Student: Here are two sequences, the target and the 63-residue minibinder we start from. What is the target, and where does the binder sit on it?
Target: MNDTKKIRGRGRPRRFNESDAIEAAETLFHERGYDGVGVAELGAAMGIAPPSLYAAFGSKLGLFERALLAYEAQNGGILAEFLNREGPVAEVLPFFLEEAARFYSRPGAPCGCMVLSGTWNSADAEAVALTARLKQAGRDRIRDRIALERPQDAERLADFTVSLMAGLSALARDGVAQERLVAAARAAAPVYA
Starting binder: SEEPLFAVVKSQEELDELVEWHKNNYGELLKSEEGIAKFKRKFSSDFNQEQLDSLVSLVRAAM

This is the structural model for those sequences.
Amino acid sequence: MNDTKKIRGRGRPRRFNESDAIEAAETLFHERGYDGVGVAELGAAMGIAPPSLYAAFGSKLGLFERALLAYEAQNGGILAEFLNREGPVAEVLPFFLEEAARFYSRPGAPCGCMVLSGTWNSADAEAVALTARLKQAGRDRIRDRIALERPQDAERLADFTVSLMAGLSALARDGVAQERLVAAARAAAPVYA
Amino acid sequence: SEEPLFAVVKSQEELDELVEWHKNNYGELLKSEEGIAKFKRKFSSDFNQEQLDSLVSLVRAAM
Repeated sequence: MNDTKKIRGRGRPRRFNESDAIEAAETLFHERGYDGVGVAELGAAMGIAPPSLYAAFGSKLGLFERALLAYEAQNGGILAEFLNREGPVAEVLPFFLEEAARFYSRPGAPCGCMVLSGTWNSADAEAVALTARLKQAGRDRIRDRIALERPQDAERLADFTVSLMAGLSALARDGVAQERLVAAARAAAPVYA
Repeated sequence: SEEPLFAVVKSQEELDELVEWHKNNYGELLKSEEGIAKFKRKFSSDFNQEQLDSLVSLVRAAM
């Protein structure tokens, strides 16, 4: 990424582009989930040997955290813009859900949401805790947007919204066609009336 | 007879580095049966079972 790399001394880890390596790891984690990818596959995708993975990131969990942060930096803003549009909740939330459905099924990217699906049924309590924090933050943003207009409904509508998003993410990963996901999202519109 | 960890690393040098890293970070844990079980749970998705058994054996032998 930088135009100049410093020469590393004897005994230091091999040089590699951390940003590119994290992007490769993110794609695998997004496609297969935390438990579904081992260090052999991660190292191959990242272009580094597994000892270098451990030296640079501390653990597979540490790499996963970096991948989640990269995913959120690239993708979280897109959905946030849809959520924060001006207008009544009855119009903004159905629009937001339709756009989430399109986003989860867009061509050229892994299907679904890495945060909602990345630790599905994972046996790793720490990986689950990482995604749980991000899920809670996302729910809080949705709740807060609804609360600006409808504070008494905000908790219930936020829970409904994230439940549908999780379902849309799962169906996208199953290969359900985008138009069907959008139709499912549209079916939610009366909930917000 | 074949070392299952060579599906993970490409050379003896890389294998030695992998073993050394785990020894330095988990060697104390691997001194007890309880610690071995905890280690195997922690790394259960990093390696398949055959690889994990070999890693534990190699780390303990290096201590």

Tutor: The target is a TetR-family transcriptional regulator from Alphaproteobacteria, and the chain shown may be only one domain of it. Proteins of this family typically bind DNA and switch genes off until a small molecule releases them.

The starting binder sits on a patch that is mostly greasy: the target's Val39, Ala40, Ala49, Pro50, Pro51 and Tyr54, with Gly58 and Lys60 at its edge. The binder's helix 2 supplies Glu14, Glu17, Leu18, Trp21 and His22. Val8 and Val9 come in from one side, and Phe43, Ser45, Asp46 and Phe47 from the other. The structures here are computed, and so are the outcomes: what is said about binding is a model's presumably reasonable guess, not a measurement.

Student: Start with helix 2. Would you expect Leu18Asp to help this binder engage the target?

Tutor: No, it should hinder engagement, and by a large margin in the predictions. The starting design stays the best. There, the binder's Leu18 packs against the target's Tyr54. With Asp18 the model finds no placement it trusts, so there are no new contacts to read. A likely reason is that a charged side chain is a poor partner for an aromatic ring that had a greasy one against it.

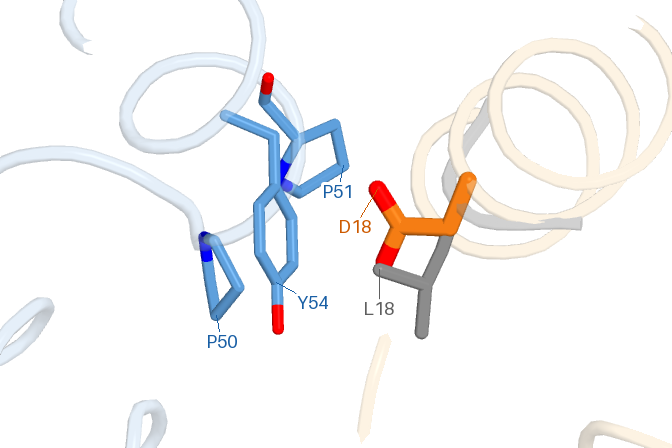
Close-up of Leu18Asp laid onto the earlier design's pose, with the old side chain in gray, the new one in orange and the target's Pro50, Pro51 and Tyr54 in blue. Dashes in these pictures mark polar contacts in a single prediction; the text follows the consensus of the predictions, so the two can differ.

Student: Now helix 3. Were the binder to carry Asp46Tyr, how would it fare against the target relative to the best design so far?

Tutor: Likely far worse, so the mutation is dropped. Asp46 does several jobs at once: its backbone pairs with the backbone of the target's Val39, its side chain hydrogen-bonds to the target's Tyr54, and it packs on Val39 and Lys60. Tyr46 leaves the model without a dependable pose. Perhaps the bulky ring cannot fit where the small acid did.

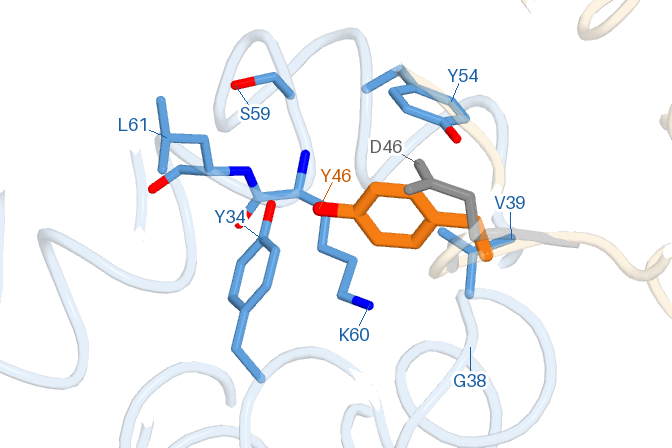
Close-up of Asp46Tyr laid onto the earlier design's pose, with the target's Val39, Tyr54 and Lys60 among the residues drawn.

Student: What about a greasy side chain without the ring? Is the Asp46Leu variant worse at binding the target than the best design so far?

Tutor: Yes, it is predicted to be much worse, and the best design is unchanged. The contacts at stake are the same ones, to the target's Val39, Tyr54 and Lys60, and again no reliable pose comes out. Leucine is closer to aspartate in size than tyrosine is, but it has no charge and cannot hydrogen-bond through its side chain. The shared loss of the acid group may therefore matter more than bulk.

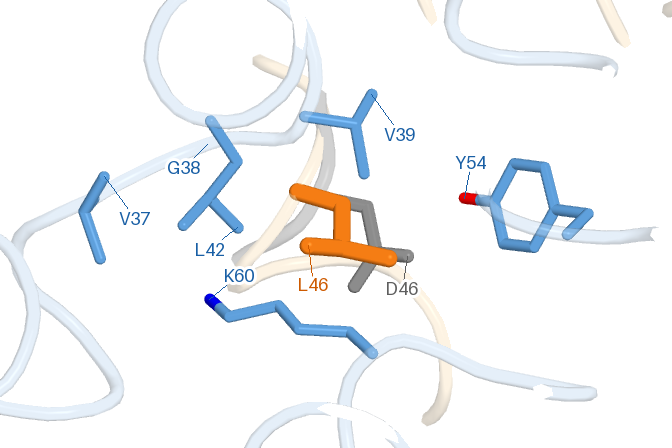
Close-up of Asp46Leu laid onto the earlier design's pose, with the target's Val39, Tyr54 and Lys60 among the residues drawn.

Student: Next door, in the loop after helix 3, would you expect Phe47Trp to help this binder engage the target?

Tutor: No, the prediction is that it hinders engagement badly, so Phe47 stays. In the best design so far, Phe47 packs on the target's Val39 and Tyr54. Trp47 is also aromatic and greasy, yet the model cannot settle on a pose for it. The character of the side chain hardly changes, so its larger size is the likelier problem.

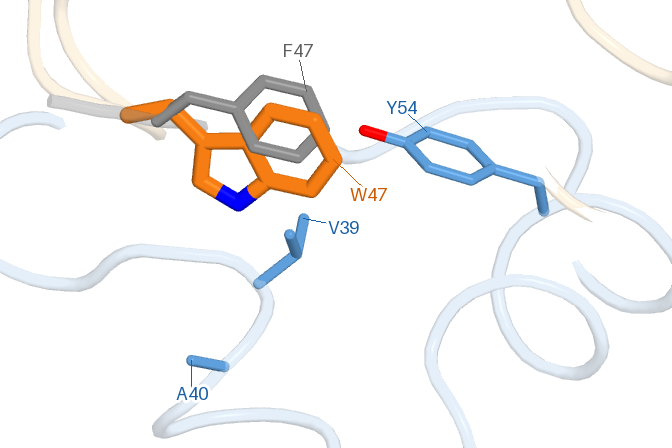
Close-up of Phe47Trp laid onto the earlier design's pose, with the target's Val39, Ala40 and Tyr54 drawn.

Student: Back to position 18. Were the binder to carry Leu18Pro, how would it fare?

Tutor: Likely far worse than the best design so far, which again is kept. Leu18 sits in helix 2 and rests on the target's Tyr54, and with Pro18 no trustworthy pose is found. Proline is not charged, so the argument used for aspartate doesn't carry over. It does tend to disrupt helices, though, and that could disturb more than this one contact.

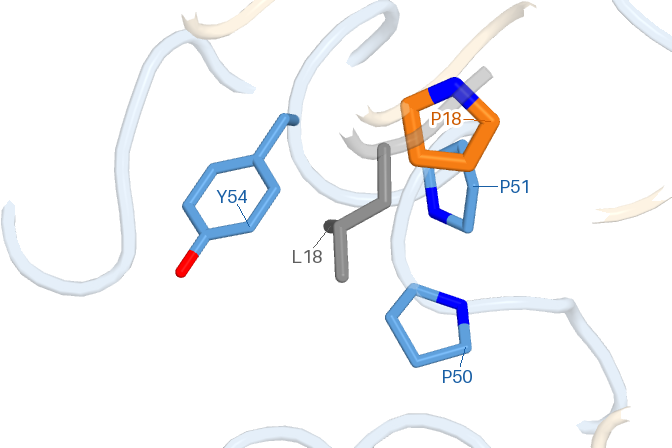
Close-up of Leu18Pro laid onto the earlier design's pose, with the target's Pro50, Pro51 and Tyr54 drawn.

Student: One helix turn earlier is position 14. Is the Glu14Phe variant worse at binding the target than the best design so far?

Tutor: Yes, much worse by the prediction, and it is not carried forward. Glu14 packs on the target's Ala49. Phe14 still touches Ala49 and adds the target's Arg12, but the binder shifts on the surface. So an extra contact doesn't rescue the design. One possible reason is that a negative charge near an arginine-rich stretch of the target has been lost.

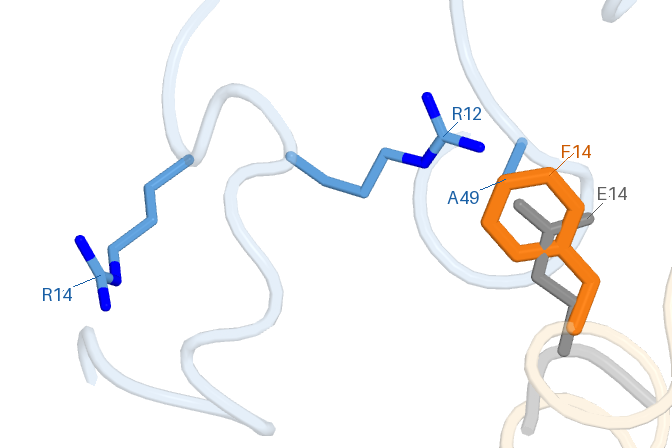
Close-up of Glu14Phe, with the target's Arg12, Arg14 and Ala49 drawn.

Student: Would you expect Phe43Arg, in helix 3, to help this binder engage the target?

Tutor: No, it should hinder engagement strongly, according to the model, so Phe43 remains. Phe43 packs on the target's Tyr54, the ring that Leu18 and several other binder residues also touch. With Arg43 the prediction offers no pose worth reading. Swapping a greasy aromatic for a long charged chain probably costs the binder part of its hold on that tyrosine.

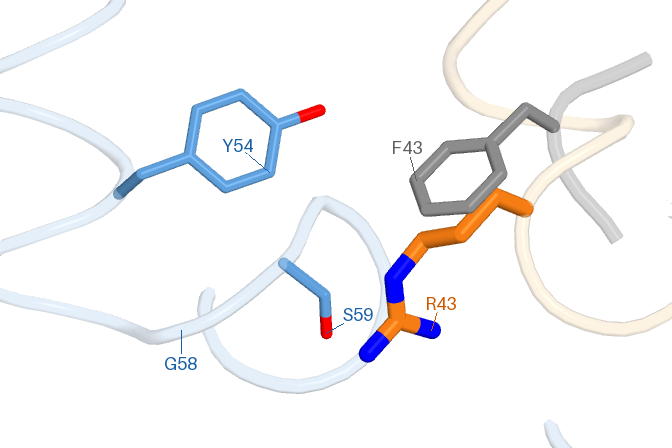
Close-up of Phe43Arg, with the target's Tyr54, Gly58 and Ser59 drawn.

Student: Were the binder to carry Ser45Val, how would it fare against the target relative to the best design so far?

Tutor: Likely far worse, and the best design stands. Ser45 makes two hydrogen bonds to the target's Lys60, one from its backbone and one from its side chain. Valine is about as small but has no polar group on its side chain, so it cannot make the second. That loss may be why the model no longer places the binder with any confidence.

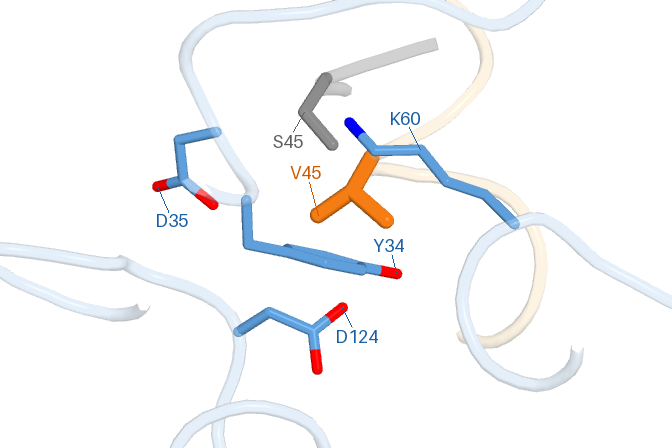
Close-up of Ser45Val, with the target's Tyr34, Asp35, Lys60 and Asp124 drawn.

Student: Over to helix 1. Is the Val8Tyr variant worse at binding the target than the best design so far?

Tutor: Yes, it is predicted to be far worse, so Val8 is kept. Val8 packs on the target's Ala40 and Pro50, whereas Tyr8 packs on Val39 instead. There are knock-on changes too: Val9 loses Pro50, and the backbone hydrogen bond from Ser45 to Lys60 disappears, while Asp46 gains packing on Tyr54. The larger side chain may simply push its surroundings out of place.

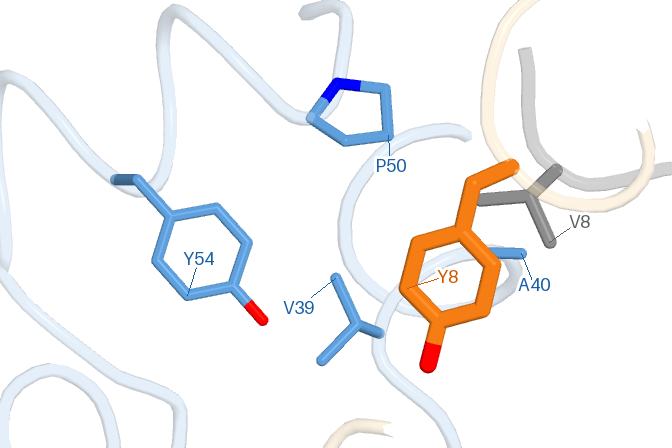
Close-up of Val8Tyr, with the target's Val39, Ala40, Pro50 and Tyr54 drawn.

Student: Position 45 again, this time with a polar replacement. Would you expect Ser45His to help this binder engage the target?

Tutor: No, it should hinder engagement; the predicted loss is clear, though not among the largest. The best design is still the starting one. The binder adopts a different pose, in which His45 packs on the target's Arg12 and Pro13 and the hydrogen bonds to Lys60 are gone. Histidine can hydrogen-bond, so polarity alone isn't enough here, and its greater size may be what serine's place cannot take.

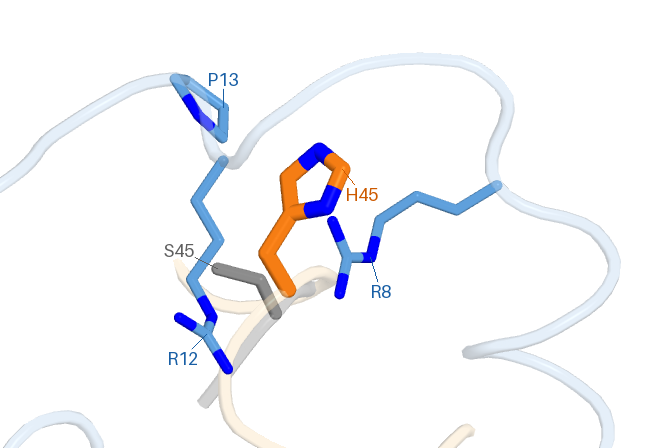
Close-up of Ser45His with the old binder laid onto the new pose, and the target's Arg8, Arg12 and Pro13 drawn.

Student: Were the binder to carry Glu14Arg, how would it fare against the target relative to the best design so far?

Tutor: Likely far worse, so Glu14 stays. Its packing on the target's Ala49 is replaced by nothing we can interpret, because the model isn't sure of any pose. This mutation reverses the charge, and the target has arginines nearby at 12 and 14. Repulsion between like charges is a reasonable suspicion, and it fits the idea raised for Phe14.

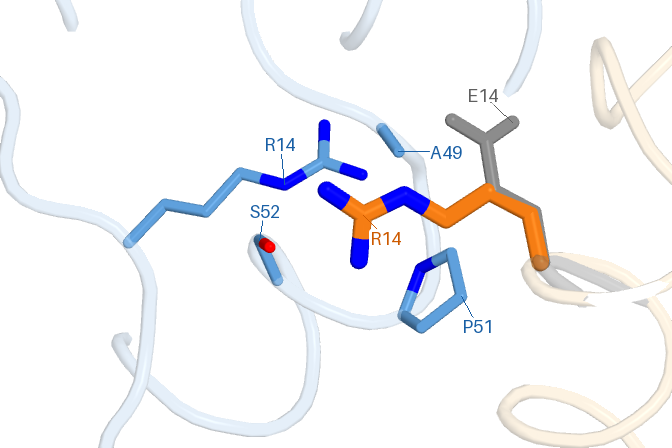
Close-up of Glu14Arg laid onto the earlier design's pose, with the target's Arg14, Ala49, Pro51 and Ser52 drawn.

Student: Position 44 is in helix 3, beside Ser45. Is the Ser44Lys variant worse at binding the target than the best design so far?

Tutor: No, it is predicted to be better, and it becomes the best design so far. Ser44 has no lasting contact with the target. Lys44 reaches the target's Ala123 and Asp124, though only lightly. A positive charge close to an aspartate is a plausible source of the gain, but so faint a contact makes that a tentative reading.

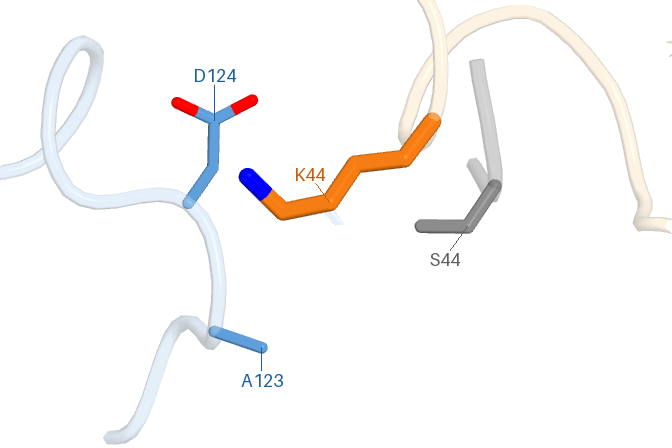
Close-up of Ser44Lys, with the target's Ala123 and Asp124 drawn.

Student: With Lys44 in place, would you expect Glu14Tyr to help this binder engage the target?

Tutor: No, it should hinder engagement, and severely. The design with Lys44 remains the best. In it, Glu14 packs on the target's Ala49 and Pro51. Tyr14 keeps both and adds Arg14, so the contacts by themselves don't explain the drop. What Phe14, Arg14 and Tyr14 in the binder have in common is the loss of glutamate's negative charge, which may be what counts near those target arginines.

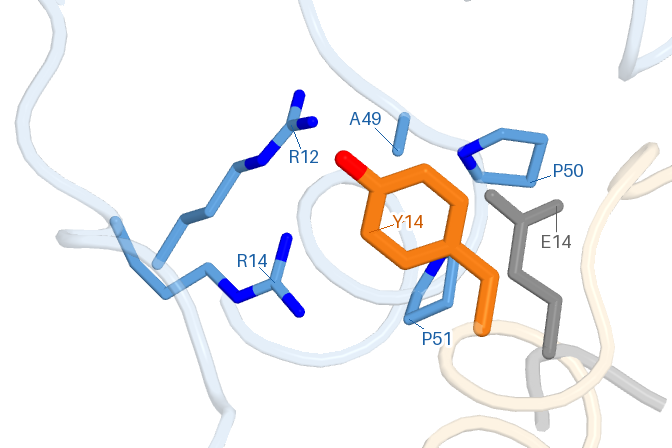
Close-up of Glu14Tyr, with the target's Arg12, Arg14, Ala49, Pro50 and Pro51 drawn.

Student: Were the binder to carry Val8Ile, how would it fare against the target relative to the best design so far?

Tutor: Likely on par with it, so the mutation isn't adopted. Val8 packs on the target's Pro50, and Ile8 does the same. Isoleucine is greasy like valine and only slightly larger. Next to the poor showing of Tyr8, this suggests that the spot accepts a modest change in size but not a large one.

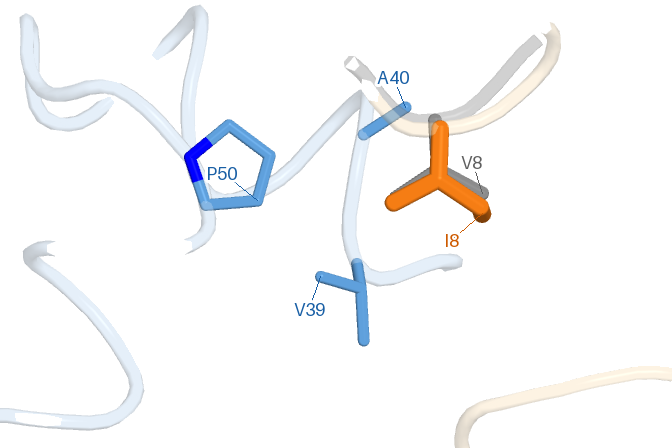
Close-up of Val8Ile, with the target's Val39, Ala40 and Pro50 drawn.

Student: Is the Glu17Gln variant, in helix 2, worse at binding the target than the best design so far?

Tutor: No, it is better in the prediction, so the best design now carries both Lys44 and Gln17. Glu17 packs on the target's Pro51, and so does Gln17; the listed contact is the same. The two side chains are nearly equal in size, so the main difference is the lost negative charge. An uncharged side chain may suit a proline better, but the contacts don't show it.

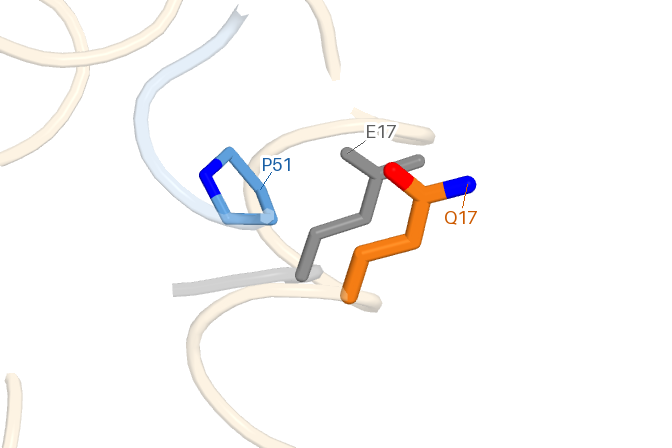
Close-up of Glu17Gln, with the target's Pro51 drawn.

Student: Would you expect Trp21Gln to help this binder engage the target?

Tutor: No, engagement seems unaffected, and the best design keeps its tryptophan. Trp21 packs on the target's Tyr54, Ala55 and Gly58. Gln21 gives those up, packing instead on Pro51 and hydrogen-bonding through its side chain to that residue's backbone. Elsewhere, Ser45 and Asp46 gain hydrogen bonds to Lys60 and Val39, and Phe47 gains packing on Val39. Against that, Val9 loses Pro50, Phe43 loses Ser59 and Ser45 loses Tyr34. The gains and losses may roughly cancel.

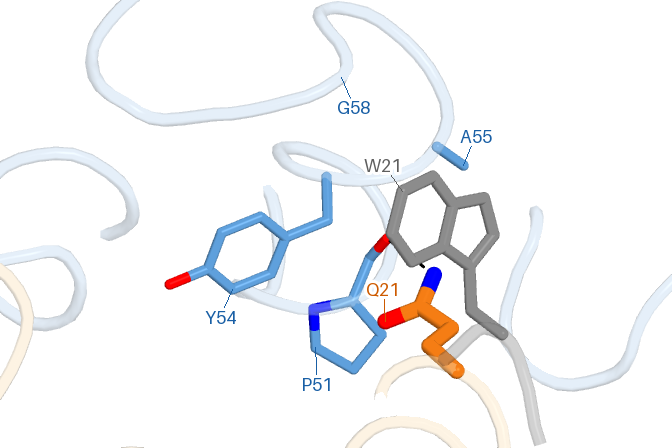
Close-up of Trp21Gln, with the target's Pro51, Tyr54, Ala55 and Gly58 drawn.

Student: Were the binder to carry Lys10Tyr, in the loop before helix 2, how would it fare against the target relative to the best design so far?

Tutor: Likely far worse, and it is not kept. Lys10 has no steady contact with the target, and Tyr10 yields no pose the model stands behind. The contacts therefore don't explain the result. All one can say is that a position without contacts of its own can still be sensitive to change.

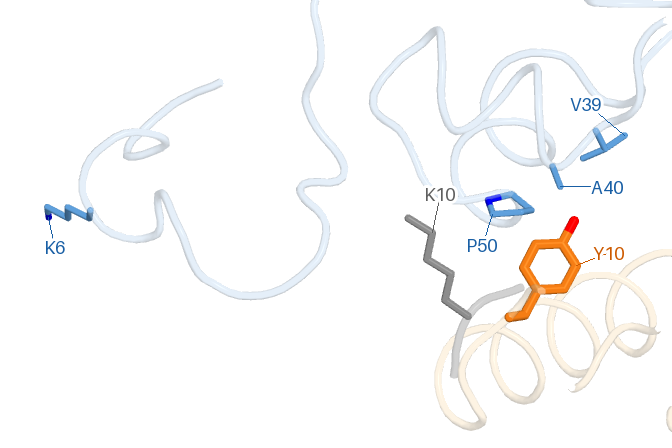
Close-up of Lys10Tyr, with the target's Lys6, Val39, Ala40 and Pro50 drawn.

Student: Which design ends up as the best, and how does it hold the target?

Tutor: It is the starting binder with Ser44Lys + Glu17Gln, predicted to be far better than the start. Each mutation was predicted to help when it was added. The model is confident of the interface: Lys44 now packs on the target's Asp124, Ser45 hydrogen-bonds to Asp124 and Lys60, and Asp46 hydrogen-bonds to Tyr54 and to the backbone of Lys60.
Final binder: SEEPLFAVVKSQEELDQLVEWHKNNYGELLKSEEGIAKFKRKFKSDFNQEQLDSLVSLVRAAM

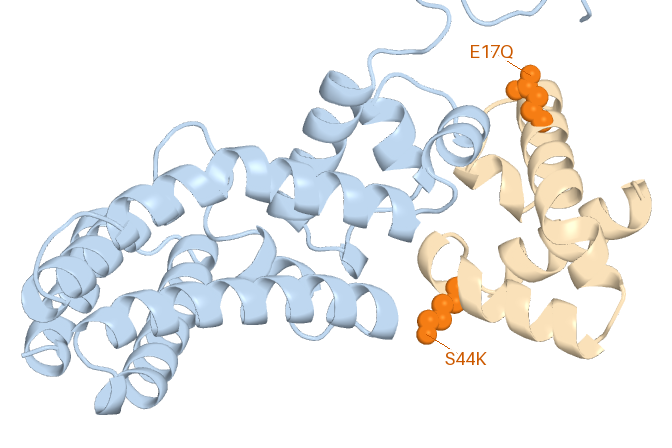
The whole final complex, with the target in pale blue, the binder in pale orange and the side chains that differ from the start as orange spheres.

Student: So what does this target want from a binder?

Tutor: The predictions favor a greasy core around the target's Tyr54, with Leu18 and Phe43 in the binder kept as they are. Charge fails at both positions, and proline fails at 18. Phe47 belongs to the same core, and even tryptophan is not accepted there. Position 21 is more forgiving, since tryptophan and glutamine come out level.

Near the target's Pro50, position 8 favors a compact greasy side chain, valine or isoleucine, over tyrosine. At the other edge, Ser45 and Asp46 look best left alone. The greasy replacements fail at both, and so do the larger ones, histidine at 45 and tyrosine at 46.

Charge depends on the place. Glutamate is favored at 14, near the target's arginines, over phenylalanine, tyrosine or arginine. Against Pro51, neutral glutamine at 17 is preferred to glutamate, and lysine at 44 suits the neighborhood of Asp124. Those last two rest on one replacement each, so hold them more loosely. Lastly, avoid assuming that more contact means better binding: both aromatic replacements at 14 touch an additional arginine, and both are predicted to be far worse.